The target was the anti-sigma factor antagonist from Bacillota.

Target sequence: MPVTMQTAGRTMTAKLSGELDHHHTQKLREEIDRSVLKERPGRLVLDFGGVEFMDSSGIGLVLGRYRLMQELEGRLTLQAMPPHIRRVMRVAGIANLEIDEEESRI

Starting binder sequence: MEEIYREAMRLIDEFRRVAARGGDEDIFELFDIFYLASKQVDLYEEAVERARARGEATEEDERRLRELLRAIEELAELLEAMRKGYAARRAAQ

Predicted starting complex, target first:
Amino acid sequence: MPVTMQTAGRTMTAKLSGELDHHHTQKLREEIDRSVLKERPGRLVLDFGGVEFMDSSGIGLVLGRYRLMQELEGRLTLQAMPPHIRRVMRVAGIANLEIDEEESRI
Amino acid sequence: MEEIYREAMRLIDEFRRVAARGGDEDIFELFDIFYLASKQVDLYEEAVERARARGEATEEDERRLRELLRAIEELAELLEAMRKGYAARRAAQ
Repeated sequence: MPVTMQTAGRTMTAKLSGELDHHHTQKLREEIDRSVLKERPGRLVLDFGGVEFMDSSGIGLVLGRYRLMQELEGRLTLQAMPPHIRRVMRVAGIANLEIDEEESRI
Repeated sequence: MEEIYREAMRLIDEFRRVAARGGDEDIFELFDIFYLASKQVDLYEEAVERARARGEATEEDERRLRELLRAIEELAELLEAMRKGYAARRAAQ
């Protein structure tokens, strides 16, 4: 499962696509973390616009990046979540964390 | 749309059956069922939106959408409560 990394100023965006499950998330975690630790952005954006499926591994992906960004004193933003993913994140307790949420631009 | 509606309802009913067993160890299974049900509800909503755009959405389509949205929100509230209760019991140890 590919991830597209883009950097604009102090903001890094990871565009997620396809399936966020046990088989696919390990590579995603490593790619995102490698880029974040190298660039040390002030904000990491996880974009869900291309995500077709997610299980509990996807929740772990978010929580792990939240902890990483907290360690770097940066912010995590979740972007372009379709309603079913937003529901899952709410139920999983993501709303209780200091994580920004944004709609898709345009 | 009929097949999406039936699958959404099947998953909602499955959630209810698993939840009725009352075990804390089922919470991850419930999250997975909830995700699948919630995805079907989104697909149904999209299908209704497409039907509206073509002038083909019926009152029954709209009623079913309202039913599914209410049901998935009820499941979300139940699962959120179960997660909070589980966390509270662990904190008390």

All structures and effects reported here came from computed models of the interface, not from measurement.

## Mutant 1

The binder mutations L36K, K39Y and I72V were together predicted to be deleterious, and the starting design remained the current lead. On helix 2, K36 gave up a marginal contact with target F53, while Y39 lay against target H84 as the lysine had. On helix 3, V72 still met target R87. Binder F31 also lost contact with target A92, so reduced hydrophobic packing may have contributed.

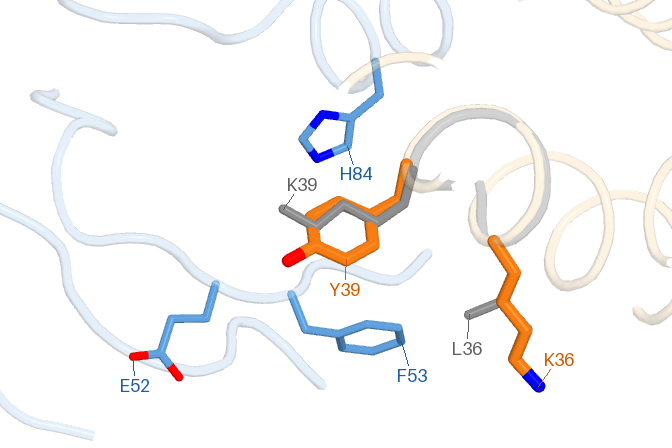
K39Y and L36K with target E52, F53 and H84, showing old side chains in gray, new ones in orange and target residues in blue. Each close-up shows one of several predicted models, with close polar atoms joined by dashes; the text follows the consensus of the predictions, so the two can differ.

## Mutant 2

With M9L and L69H, the design was predicted to bind better and became the current lead. Position 9, on helix 1, had no stable target contact before or after, and H69, on helix 3, dropped the leucine's faint contact with target R87. The benefit may have been indirect: binder E73 gained a salt bridge to that arginine and binder S38 packed against it, although binder E80 lost its bridge to target R90.

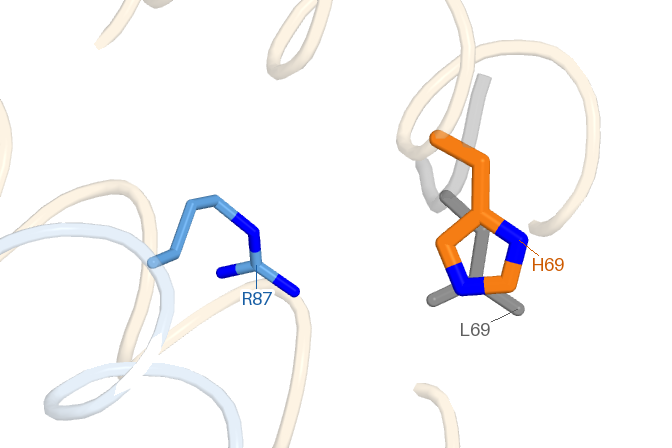
L69H with target R87.

## Mutant 3

Adding L11V, D26Y and F34L was predicted to be beneficial, and all three were carried forward. Only position 34, on helix 2, made steady contact with the target. Leucine kept the phenylalanine's packing against target V88 and V91, an aliphatic surface that suits it, but no longer reached target R87. Binder Y35 also lost a hydrogen bond to target H84, and binder D42 a salt bridge to target R87. These losses did not explain the improvement.

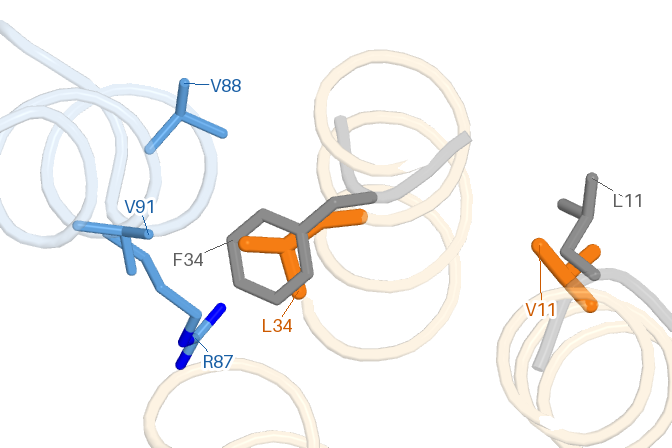
F34L and L11V with target R87, V88 and V91.

## Mutant 4

The combination of F31L, S38H and D42M, all on helix 2, was predicted to be severely damaging and was discarded. The mutant could not be placed reliably on the target. In the current lead, F31 covered target I59, V91 and A92, S38 hydrogen-bonded to target R87, and D42 hydrogen-bonded to both the backbone and side chain of target H84. Methionine is a poor substitute for such an acceptor, though any of the three mutations could have been responsible.

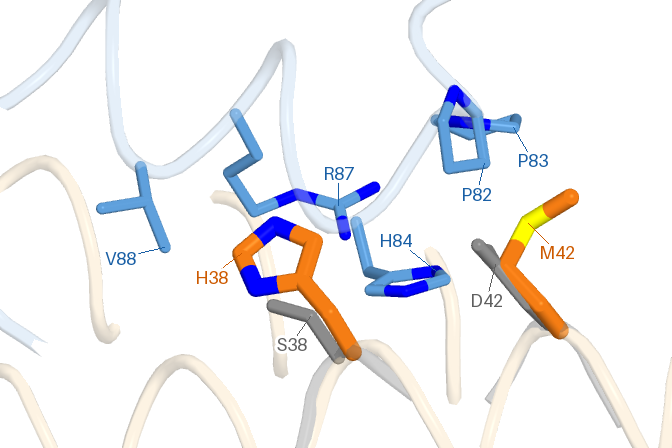
S38H and D42M laid onto the earlier design's pose, with target P82, P83, H84, R87 and V88.

## Mutant 5

A mutant carrying F31V, L34S and E73R was predicted to bind far worse, and no dependable complex emerged. The first two mutations shrank the side chains covering the hydrophobic patch around target V91. The third put a positive charge where glutamate had paired with target R87 and R90. Lost packing and charge repulsion were both plausible causes.

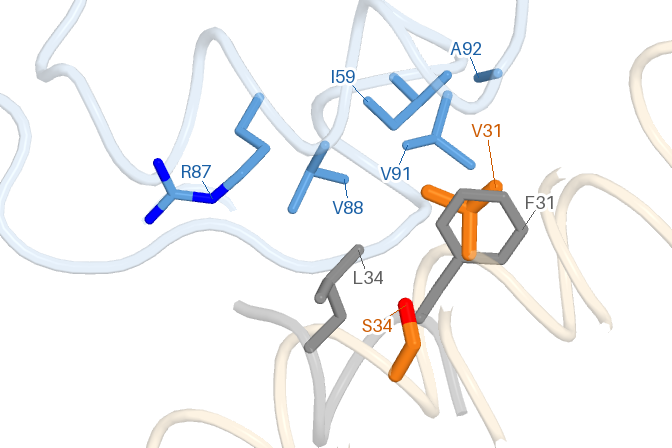
F31V and L34S with target I59, R87, V88, V91 and A92.

## Mutant 6

D42L with E80M was predicted to be strongly deleterious, leaving the binding mode unresolved. Binder E80, on helix 3, had only grazed target R90 and V91. The likelier cause was therefore leucine at position 42, whose side chain cannot reproduce the aspartate's hydrogen bonds to target H84.

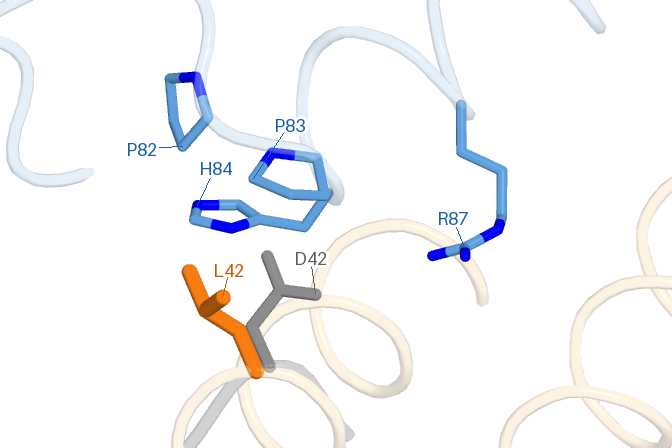
D42L laid onto the earlier design's pose, with target P82, P83, H84 and R87.

## Mutant 7

Y5F and L75V were predicted to be advantageous and joined the current lead. Neither position 5 on helix 1 nor position 75 on helix 3 made lasting contact with the target, before or after mutation. Binder E80 regained its salt bridge to target R90, while binder S38 lost its packing against target R87. An adjustment between the binder's helices was possible, but the contacts offered no direct explanation.

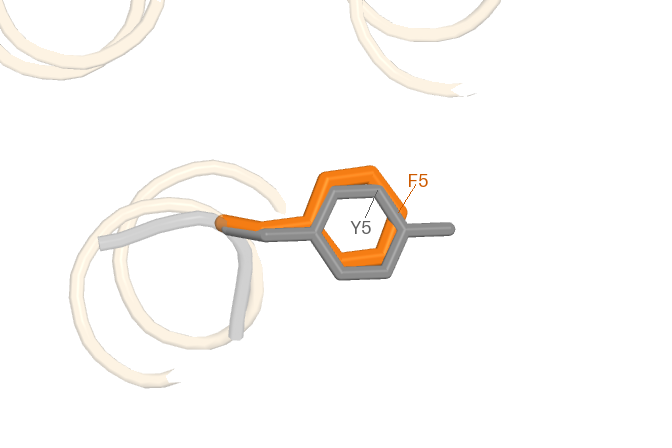
Y5F, with no target residue close enough to be drawn.

## Mutant 8

Two helix 3 mutations, I72V and A76L, gave a design predicted to bind much worse than the current lead. Binder A76 had touched only target R87, whereas leucine also reached target R90 and V91. However, V72 now scarcely met target R87, which lost its hydrogen bond to binder S38 and its salt bridge to binder E73, pairing with binder D42 instead. The bulkier leucine may have crowded the arginine away from its earlier partners.

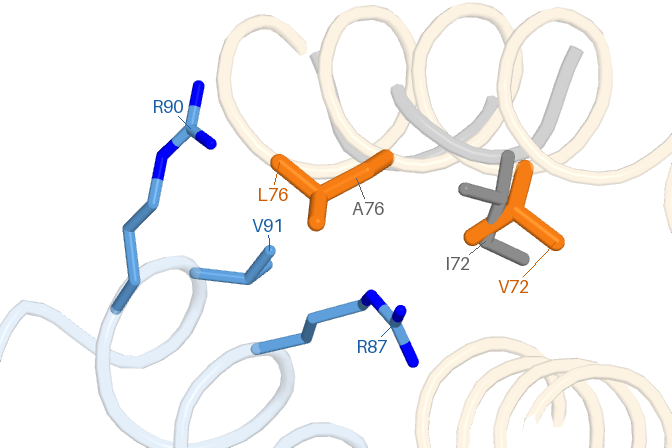
A76L and I72V with target R87, R90 and V91.

## Mutant 9

Introducing Y35M and R83M was predicted to be highly damaging. Binder Y35, on helix 2, had nestled among target F53, M54, H84, I85 and V88 and hydrogen-bonded to the M54 backbone. Methionine kept only V88 of these, lying otherwise against target D55 and S56. On helix 3, M83 lost the arginine's hydrogen bond to the backbone of target V91 and its packing on target A92. Each mutation thus removed a bond to the target's main chain, which probably helped to position the binder.

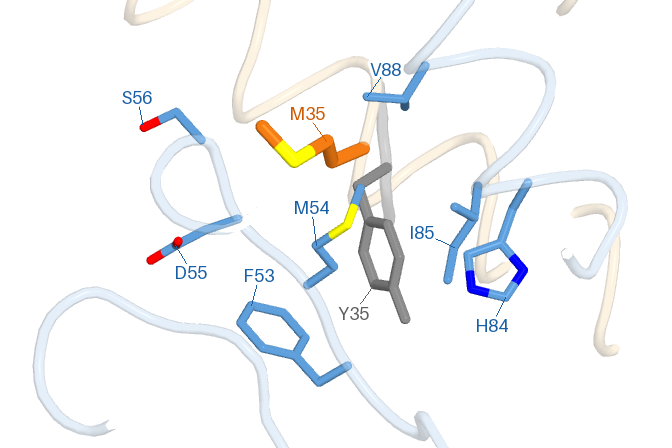
Y35M with target F53, M54, D55, S56, H84, I85 and V88.

## Mutant 10

The triple mutant Y35I, D42N and R83V was predicted to bind far worse. I35 touched target M54, D55 and V88 but had no hydroxyl to offer the M54 backbone. N42, although close to aspartate in shape, lost the hydrogen bonds to target H84, suggesting that the charge mattered. V83 merely brushed target V91 and A92. The costs of these losses could not be separated.

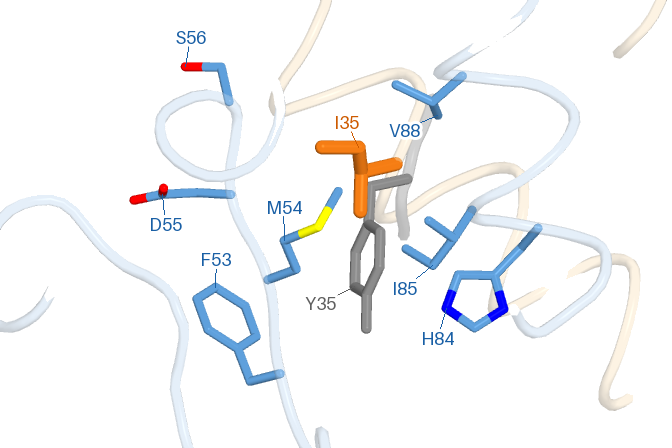
Y35I with target F53, M54, D55, S56, H84, I85 and V88.

## Mutant 11

D32N and E80G were predicted to be neutral as a pair, and the current lead was kept. On helix 2, asparagine preserved the aspartate's packing against target D55 and its hydrogen bond to the backbone of target S56. Glycine removed the salt bridge to target R90 and most of the contact with target V91. That bridge appeared dispensable, perhaps because binder E73 also paired with the same arginine.

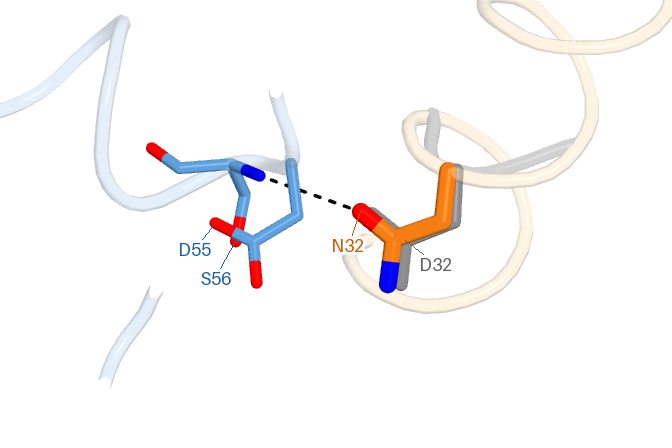
D32N with target D55 and S56.

## Mutant 12

With D32E and L36V, the design was predicted to bind worse. The longer glutamate lost the hydrogen bond to the backbone of target S56 and brought its negative charge near target D55. V36 lost a slight contact with target F53, as K36 had earlier. Since asparagine had been tolerated at position 32, length may have mattered there, although a contribution from position 36 could not be excluded.

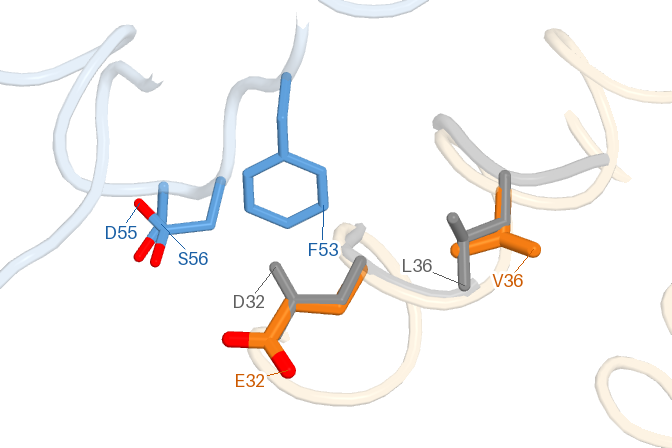
D32E and L36V with target F53, D55 and S56.

## Mutant 13

Pairing D42L with E73Q was predicted to be severely deleterious, and no trustworthy pose was obtained. Leucine again removed the group that hydrogen-bonded to target H84, while glutamine neutralized the partner of target R87 and R90. The result was consistent with this basic target helix favoring acidic binder residues, but it did not isolate the effect of E73Q.

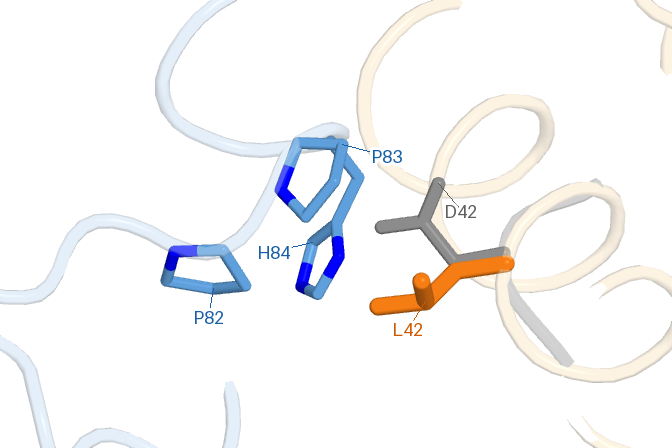
D42L laid onto the earlier design's pose, with target P82, P83 and H84.

## Mutant 14

F28Y, D42Y and E80W were together predicted to be very damaging, and the binder shifted on the target. Y28, on helix 2, lost a weak contact with target S56, and Y42 stayed against target P83 and H84 without hydrogen bonding. W80 packed against target I59, L63, V88 and A92 and bonded to the V88 backbone, while binder F31 left target V91 and A92. The tryptophan may have competed for a patch that was already occupied.

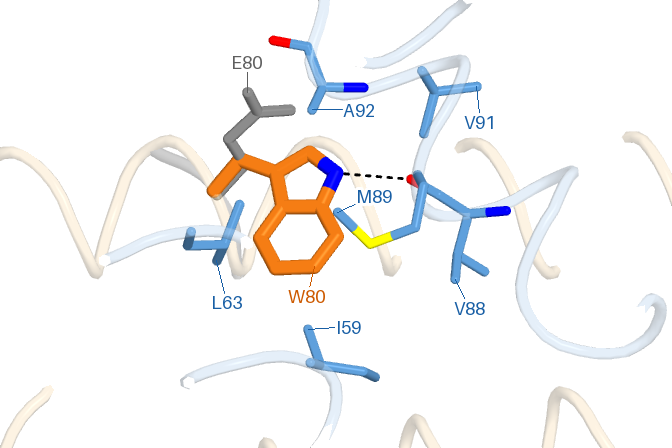
E80W, with the old binder laid onto the new pose, and target I59, L63, V88, M89, V91 and A92.

## Mutant 15

The mutant combining A76E and R83V was predicted to bind much worse. E76 formed salt bridges with target R87 and R90, but binder E73 lost its own, so the arginines simply exchanged partners. V83 gave up the backbone hydrogen bond to target V91 and the contact with target A92. The new acid apparently offered little to offset that loss.

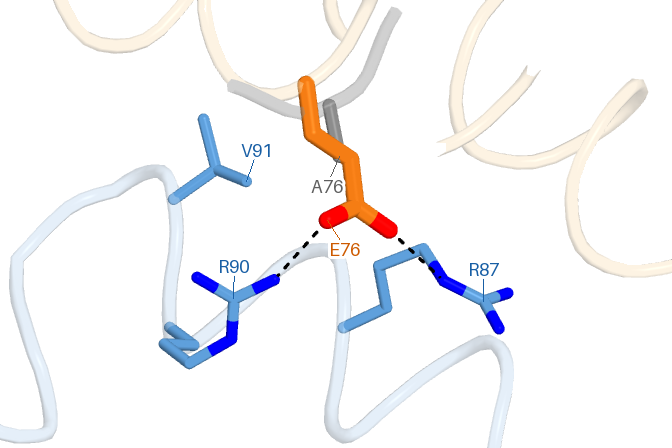
A76E with target R87, R90 and V91.

## Mutant 16

Y35E together with R83P was predicted to be strongly deleterious, and the complex could not be modelled with confidence. Glutamate put a charge where the tyrosine ring had met a largely nonpolar site, including target F53, M54 and V88. Proline removed the side chain that bonded to target V91 and may also have distorted helix 3.

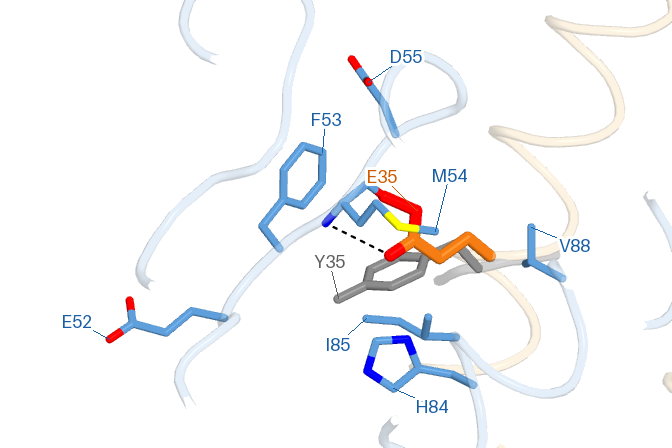
Y35E with target E52, F53, M54, D55, H84, I85 and V88.

## The resulting design

The best design overall was mutant 7, which carried Y5F, M9L, L11V, D26Y, F34L, L69H and L75V. It was predicted to bind far better than the starting design, with a confidently modelled interface. Of the new residues, only L34 made steady contact with the target, and no mutation was tested alone.

Final binder sequence: MEEIFREALRVIDEFRRVAARGGDEYIFELFDILYLASKQVDLYEEAVERARARGEATEEDERRLRELHRAIEEVAELLEAMRKGYAARRAAQ

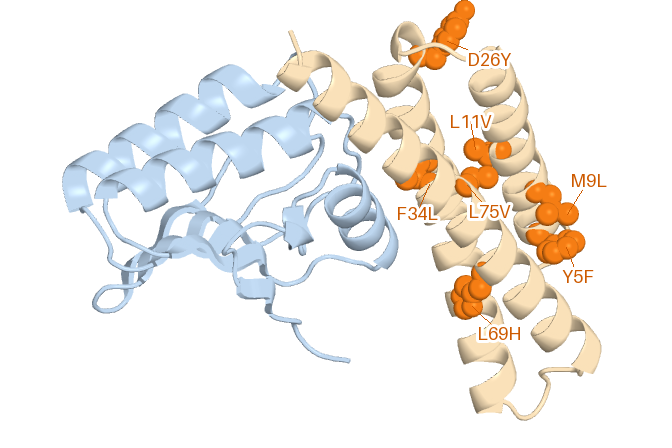
The final complex, with the target in pale blue, the binder in pale orange and side chains that differ from the start as orange spheres.

The predictions favored a hydrophobic center flanked by well-placed polar groups. At the center, binder F31, L34 and L79 covered the patch formed by target I59, V88, V91 and A92, with leucine sufficient at position 34. Tyrosine was favored at position 35, supplying a ring for the site between target F53 and V88 and a hydroxyl for the backbone of target M54.

Around this center, the favored binder residues were aspartate at 42 for target H84, glutamate at 73 for target R87 and R90, arginine at 83 for the backbone of target V91, and aspartate or asparagine at 32 for the backbone of target S56. Binder I72 and the small S38 and A76 accommodated target R87, whereas binder E80 appeared optional.

Although the mutations were always tested in groups, every mutant that replaced binder F31, Y35, D42, E73 or R83 was predicted to bind far worse. The predictions also argued against lengthening the acid at 32 or adding bulk at 38, 76 or 80, where new contacts risk displacing existing ones.